The CpXC domain-containing protein from Chloroflexota posed a mixed chemical problem for a minibinder. Its site combined an exposed strand edge, whose backbone needed hydrogen-bond partners, with a hydrophobic patch bordered by charged and polar side chains. A binder had to cover the patch without burying those polar groups unpaired.

Target sequence: MPQTQIACPRCKQMISANVEQLFDVTADPQAKQRMLSGQSNFARCPHCGYQGRLATPVVYHDNANELLLTFFRPN

Starting binder, 74 residues: MSKKEFKKELDELIEMVNGDGISFHAKPNYDKYKDPEELLKEIRKILRKDISREDKIWEIMIAIIKLQDEYKNN

Predicted starting complex, target first:
């Protein structure tokens, strides 16, 4: 699960987060478990105590179960 | 509940988290749910929580995935 440096949504200080935008279950069988774990795209700021979901674009696609979920923030 | 009713109610609930520069779309297949009313009930519970829109969206995505998987082996 990739670690990325992001700005804290509240205090703007740089923090590390696991950021993942594409969850393609067919291409990566472990993607479903990463989504269900709740650890992806979640900010935990040690500076101000912020905790919450990032508004990073997400696509979850499971073709075998005919499921498509998209979450994004237009510019 | 019928397929038509499920789609209508789900679309209404999903629309409640859209806005303020956020777009969320969910197209689950009704036929993959043994109890579609349970999914809608869970989504309504999530929407009543005092949590951010982003947190609500993630919990809704997880509910859609989990409840579909629960009936996968029928």
């Amino acid at each position: 699960m990739p670690q990325t440096q992001i700005a804290c949504p509240r205090c703007k200080q740089m923090i590390s987060a696991n950021v993942e935008q594409l969850f393609d279950v067919t291409a990566d069988p472990q993607a479903k478990q990463r989504m269900l774990s709740g650890q992806s795209n979640f900010a935990r700021c040690p500076h101000c105590g912020y905790q919450g979901r990032l508004a990073t674009p997400v696509v979850y696609h499971d073709n075998a179960n005919e499921l498509l979920l998209t979450f994004f923030r237009p510019n | 509940m019928s397929k038509k009713e499920f789609k209508k109610e789900l679309d209404e609930l999903i629309e409640m988290v859209n806005g303020d520069g956020i777009s969320f779309h969910a197209k689950p297949n009704y036929d993959k749910y043994k109890d579609p009313e349970e999914l809608l009930k869970e989504i309504r519970k999530i929407l009543r929580k005092d949590i951010s829109r982003e947190d609500k969206i993630w919990e809704i995505m997880i509910a859609i995935i989990k409840l579909q998987d629960e009936y996968k082996n029928n």

All structures and binding effects came from evaluating computer models of the interface, and none was measured.

In the starting model, binder S23, H25 and K27 paired through their backbones with target F72, T70 and L68. The binder's third helix lay across target M35, L36, L69 and F71, with D55 and D69 meeting target R53 and K32 on either side. The starting design served as the first lead, and each variant was built on and compared with the current lead. Below, residues belong to the binder unless labelled as the target's.

## Variant 1

A26L+P28A+K32S+E54D was predicted to leave binding essentially unchanged. The larger L26 reached target L69 from the binder strand, while S32 lost the lysine's contact with target N65. On the third helix, the shorter D54 gave up packing against target R53, A55 and F71 but formed a salt bridge with target R73. These gains and losses may have cancelled, and the lead stayed as it was.

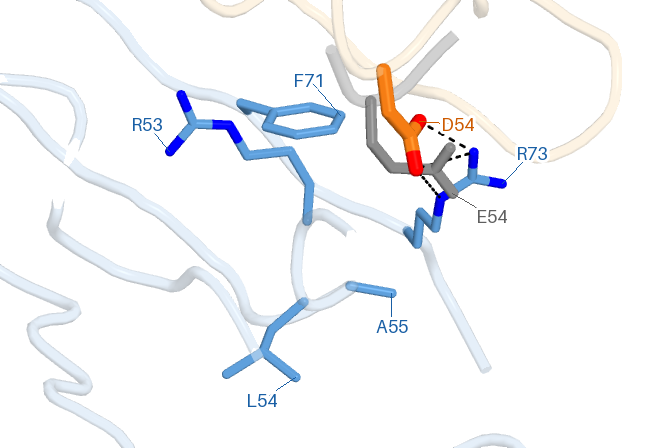
E54D near target R53, A55, F71 and R73, with the old side chain in gray, the new one in orange and target residues in blue. In every panel, a dashed line is a polar contact in that particular model; only those that persist from model to model count as bonds in the text.

## Variant 2

P28A+D55S+I57R+Q68H made no appreciable difference to predicted binding and was not kept. S55 lost the aspartate's hydrogen bond to the backbone of target R53. R57 still lay against target F71, plausibly through its aliphatic stem, and H68 preserved the contact with target N65. Like the proline before it, A28 only grazed the target.

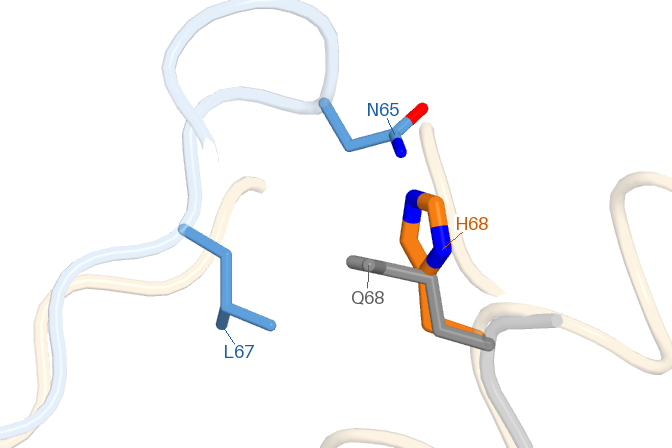
Q68H beside target N65 and L67.

## Variant 3

For A26G+K32H+W58R+I62M, predicted binding held level, so the lead stood. W58 had spread from the third helix across target F23, M35, S40, N41 and R53. Arginine covered less of this surface and brought a like charge near target R53, but it hydrogen-bonded to target S40 and the backbone of target M35, which may have compensated. M62 stayed on target L36, and H32 bonded to the backbone of target N65.

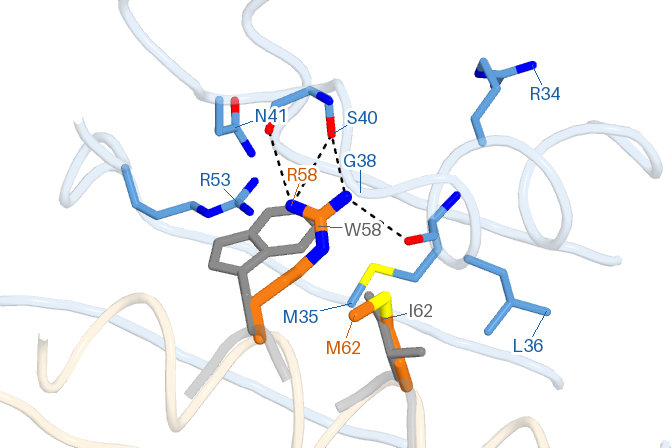
W58R and I62M among target M35, L36, S40, N41 and R53.

## Variant 4

F24S+A26L+E54I+I65P was predicted neither to strengthen nor to weaken binding, and was set aside. S24 still touched target F71, while I54 retained target R53 and A55. I65 had nestled among target K32, L36, Y60 and L69, which proline only brushed. Since proline also tends to disrupt helices, the tolerance was surprising, and the contacts did not readily explain it.

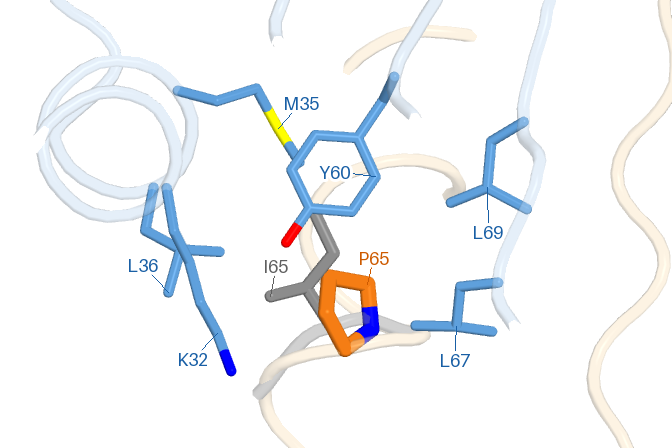
I65P facing target K32, L36, Y60 and L69.

## Variant 5

With S23G+A26V+I65L+Q68N, predicted binding was again comparable, and the lead was retained. G23 lost side-chain packing on target F72 but kept the backbone hydrogen bond, which needs no side chain. V26 reached target L69, and L65 settled against target M35, L36, Y60 and L67, a reasonable fit for another aliphatic residue. The shorter N68 no longer held steady contact with target N65.

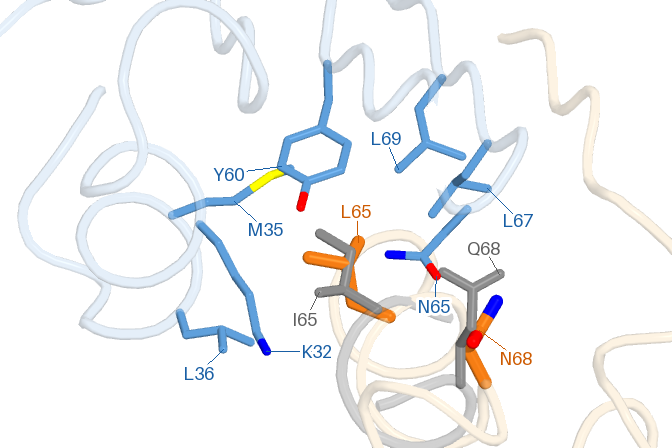
I65L and Q68N near target M35, L36, Y60, N65 and L67.

## Variant 6

P28S+K32R had no clear effect on predicted binding and was not adopted. In the loop after the binder strand, R32 kept the contact with target N65 and added a salt bridge to target E66, while S28 stayed marginal. Charge pairs at an interface rim compete with water, which may be why this one brought no benefit.

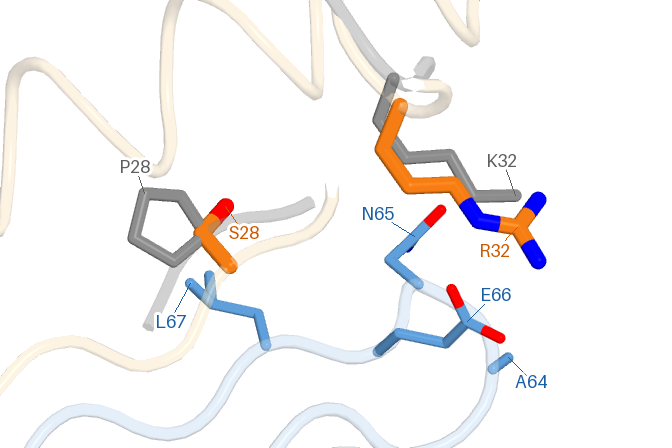
K32R and P28S beside target N65, E66 and L67.

## Variant 7

G21E+S23G+H25F+K27E left predicted binding about where it was, and the lead with it. All three mutated strand positions kept their backbone hydrogen bonds to target F72, T70 and L68, even with a charge reversal at 27. E21, in the preceding loop, made only glancing contact. The pairing thus appeared to depend little on these side chains.

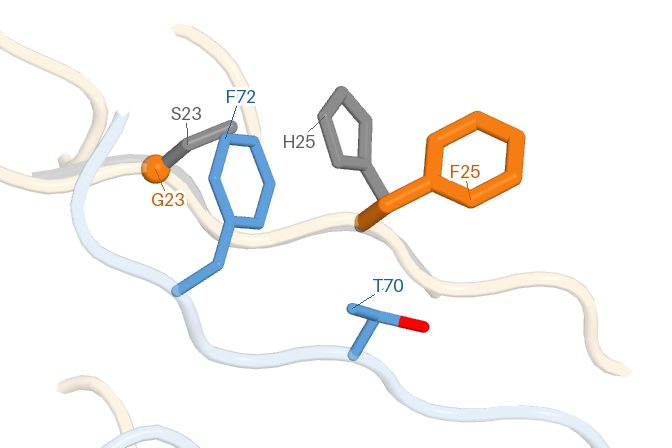
S23G and H25F alongside target T70 and F72.

## Variant 8

P28V+W58Y was predicted to strengthen binding and became the current lead. Just past the strand, V28 rested on target L67, which proline had only skimmed. Y58 gave up target F23 and S40, kept target M35, N41 and R53, reached target F71 and hydrogen-bonded to target N41. A ring with a polar tip plausibly suited this partly polar surface, although the two mutations could not be credited separately. D20 and Q68 also gained hydrogen bonds, to target R73 and N65 respectively.

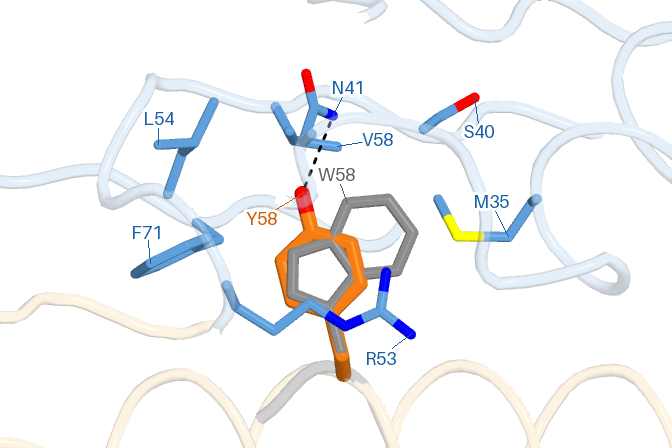
W58Y among target M35, N41, R53 and F71.

## Variant 9

K27H+I62T was predicted to bind about as well as the current lead and did not replace it. H27 maintained the backbone pairing with target L68. On the third helix, T62 touched target L36 as isoleucine had, suggesting that a smaller branched side chain sufficed there.

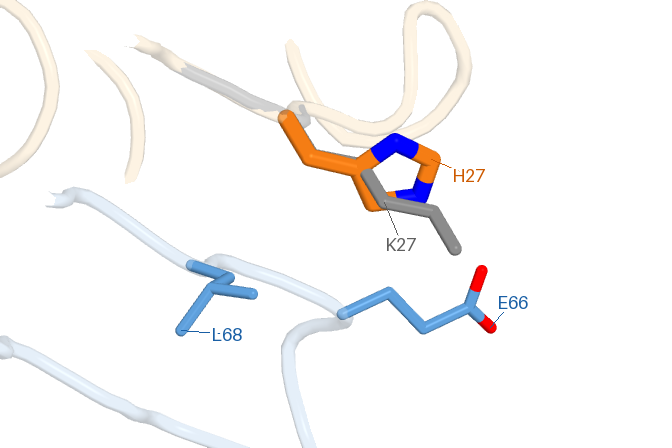
K27H near target E66 and L68.

## Variant 10

K27H+Y58M was predicted to weaken binding and was discarded. Methionine retained target M35 and R53 but lost target F71 and the hydrogen bond to target N41. Nearby, D55 exchanged its bond to the backbone of target R53 for a salt bridge. Because K27H had been tolerated in variant 9, the likelier cause was Y58M, which removed both ring and hydroxyl.

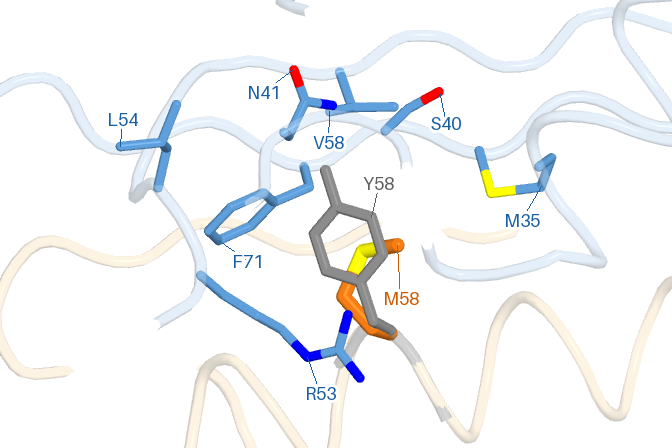
Y58M facing target M35, N41, R53 and F71.

## Variant 11

D20T+D55E+Y58W+E70M produced no evident shift in predicted binding and was not carried forward. T20 lost a hydrogen bond to target R73, and M70 lost a salt bridge to target K32, whereas E55 formed one with target R53. The restored W58 recovered its original broad footprint. Tyrosine was therefore not clearly superior to tryptophan, though the accompanying mutations could have masked a difference.

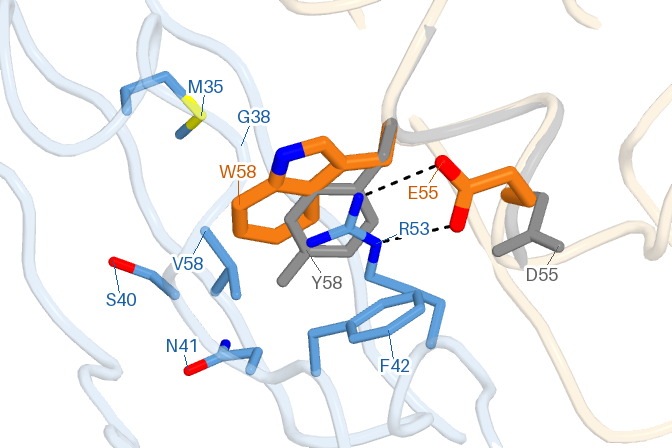
Y58W and D55E near target M35, S40, N41 and R53.

## Variant 12

Binding was predicted to weaken with G21N+I22Y+D55I+K66L, and the lead was kept. Y22 and L66 preserved their predecessors' contacts, with target F71 and R73 and with target L36 respectively. I55 could not accept the hydrogen bond from the backbone of target R53, and D20 lost its bond to target R73. Serine at 55 had shed the same bond without penalty in variant 2, so that loss alone was an incomplete explanation.

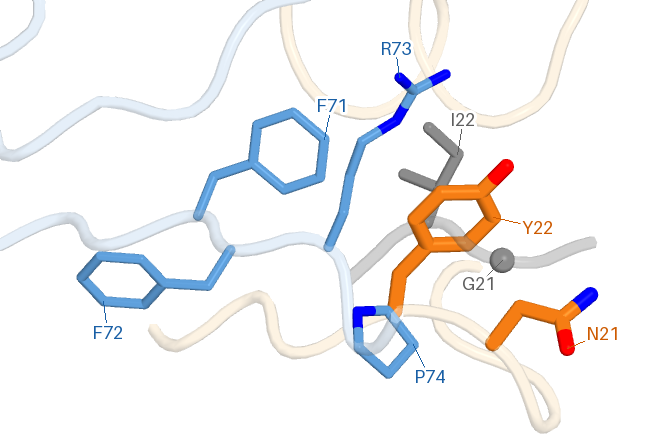
I22Y and G21N beside target F71, F72 and R73.

## Variant 13

F24R+E54D was predicted to weaken binding and was dropped. R24 left target F71 and only grazed target T70, while D54 lost target F71 and the salt bridge to target R73 that E54 made in this lead. I22 also came away from target F71. As E54D had been tolerated in variant 1, the charged residue at 24 was the stronger suspect, perhaps by uncovering that aromatic ring.

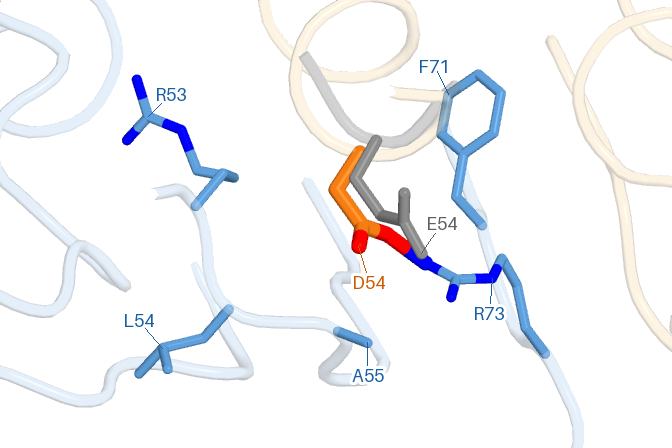
E54D near target R53, A55, F71 and R73.

## Variant 14

S23K+A26S+I57E+Y58G yielded weaker predicted binding and was not retained. The strand mutations changed few contacts, and E57 added a salt bridge to target R53 while staying on target F71. Glycine at 58, however, abandoned nearly everything tyrosine had covered. That gap, together with glycine's poor helix propensity, probably outweighed the new charge pair.

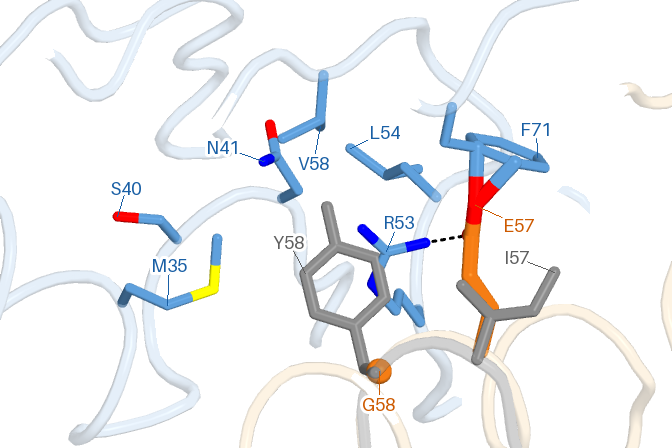
Y58G and I57E opposite target M35, N41, R53 and F71.

## Variant 15

M61W+Q68N was predicted to weaken binding, leaving the lead in place. M61 had sat centrally on target M35 and L69, and tryptophan extended this to target V58, Y60, T70 and F71. However, F24 lost target F71, E54 lost target A55, and N68 lacked the glutamine's bond to the backbone of target N65. With Q68N tolerated in variant 5, the bulky indole may have crowded its neighbours despite touching more of the target.

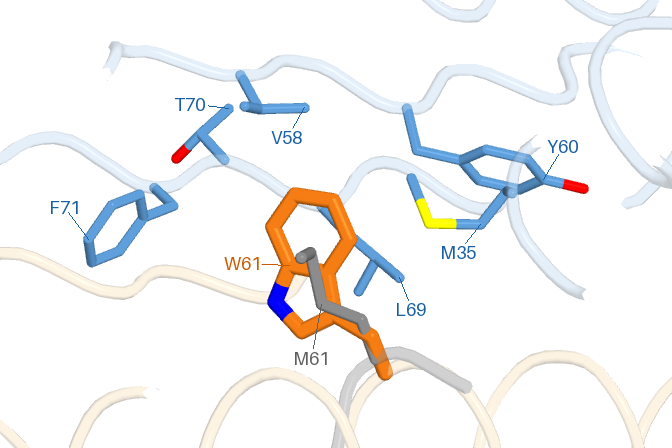
M61W among target M35, V58, Y60, L69 and F71.

## Variant 16

I22M+K27H+I62T+K72M was predicted to strengthen binding, and all four mutations entered the current lead. M22 lay on target F71 and R73 as isoleucine had, M72 near the binder's C-terminus just reached target N65, and D69 added packing on target K32. K27H+I62T had been neutral in variant 9, which pointed to one or both methionines, but the modest contact changes offered no clear mechanism.

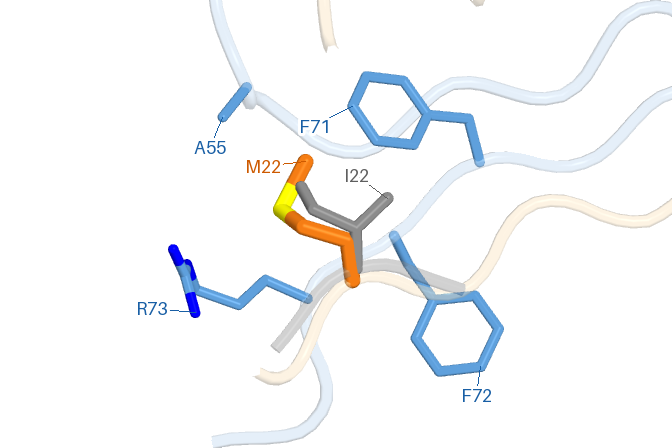
I22M beside target A55, F71, F72 and R73.

## Variant 17

V17L+A63V was predicted to strengthen binding and was taken as the current lead. Neither position, in the first and third helices respectively, made steady contact with the target before or after. Elsewhere, the G21 backbone gained a hydrogen bond to target R73 and M22 reached target F72, while Y58 lost target F71. The larger hydrophobic side chains may have acted indirectly, by adjusting the binder's internal packing.

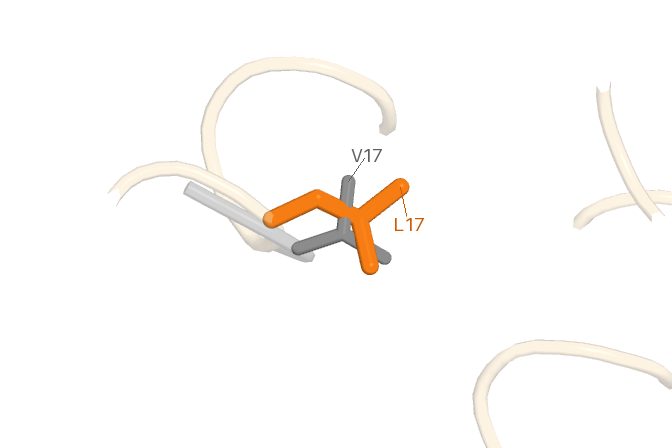
V17L, with no target residue close enough to be drawn.

## Variant 18

E54R+M61L+I65E+D69N was predicted to weaken binding greatly and was discarded. No reliable bound arrangement emerged, so only the former contacts could guide interpretation. E65 would bring a carboxylate to target L36, Y60 and L69, R54 would put a positive charge beside target R53, and N69 could not keep the salt bridge to target K32. Any of these, or the altered shape at 61, might have contributed.

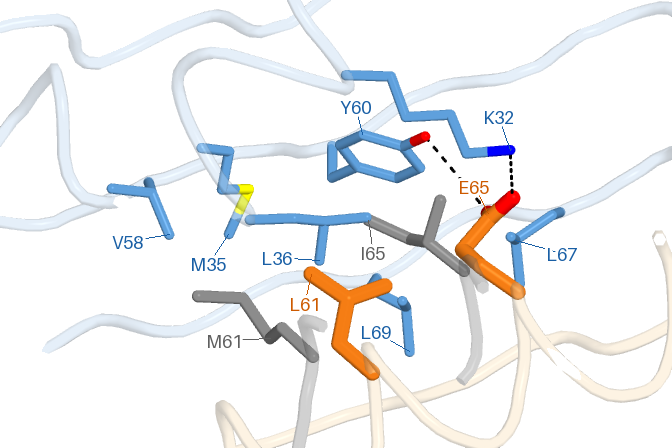
I65E and M61L with target K32, M35, L36, Y60 and L69.

## Variant 19

F24S+Q68V also brought a large predicted weakening of binding and was not kept. S24 still touched target F71 but lost target T70. V68 added packing on target L67 but could not hydrogen-bond to the backbone of target N65, and bonds from G21 to target R73 and from D55 to the target R53 backbone disappeared. F24S had been tolerated in variant 4, as had loss of the bond from position 68 in variant 11's predecessors lacking it, so the penalty may have reflected valine's poor fit to a helix, the combination or the changed background.

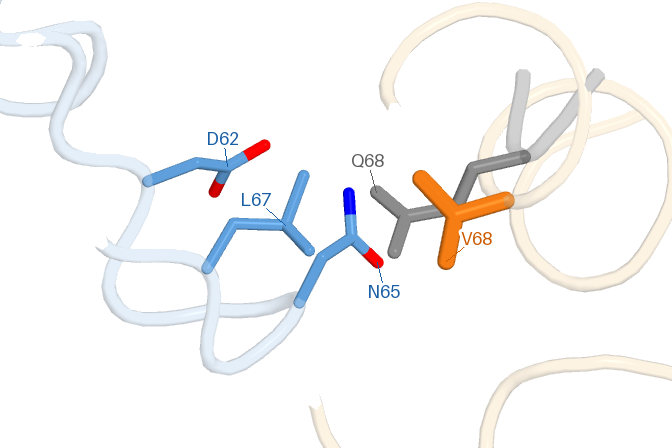
Q68V near target D62, N65 and L67.

## The resulting design

The best design was variant 17, which carried V17L+I22M+K27H+P28V+W58Y+I62T+A63V+K72M. It had a confidently modelled interface and was predicted to bind far more strongly than the starting design.

Final sequence: MSKKEFKKELDELIEMLNGDGMSFHAHVNYDKYKDPEELLKEIRKILRKDISREDKIYEIMTVIIKLQDEYMNN

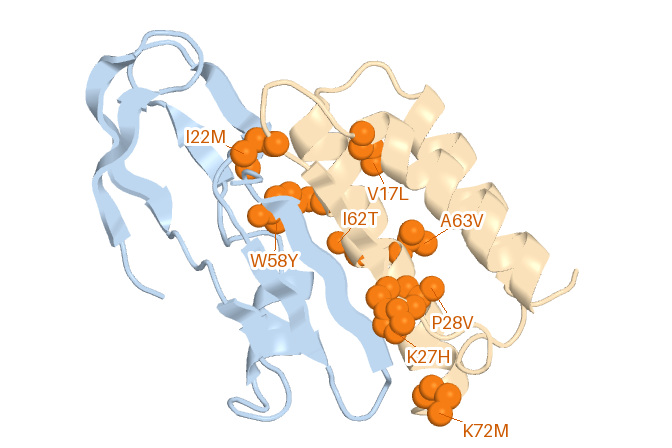
The whole final complex, with the target in pale blue, the binder in pale orange and side chains that differ from the start as orange spheres.

Overall, the predictions favored a binder strand paired with target F72, T70 and L68 through positions 23, 25 and 27, where side chains could vary widely. Beside it, they favored hydrophobic cover for target F71 from M22, F24 and I57, and for target M35, L36 and L69 from medium-sized residues such as M61, I64 and I65. Position 58 did best with a large side chain able to hydrogen-bond, such as tyrosine or tryptophan, with arginine also tolerated. V28, L17 and V63 each accompanied predicted gains, though none was tested alone.

At the rim, the favored design kept E54 and D55 near target R53, Q68 at target N65 and D69 at target K32, while additional salt bridges brought no evident reward. The predictions argued against methionine or glycine at 58, tryptophan at 61 and charge at the hydrophobic positions 24 and 65, as well as against changing F24 and Q68 together. Each of these cautions was inferred from variants carrying more than one mutation.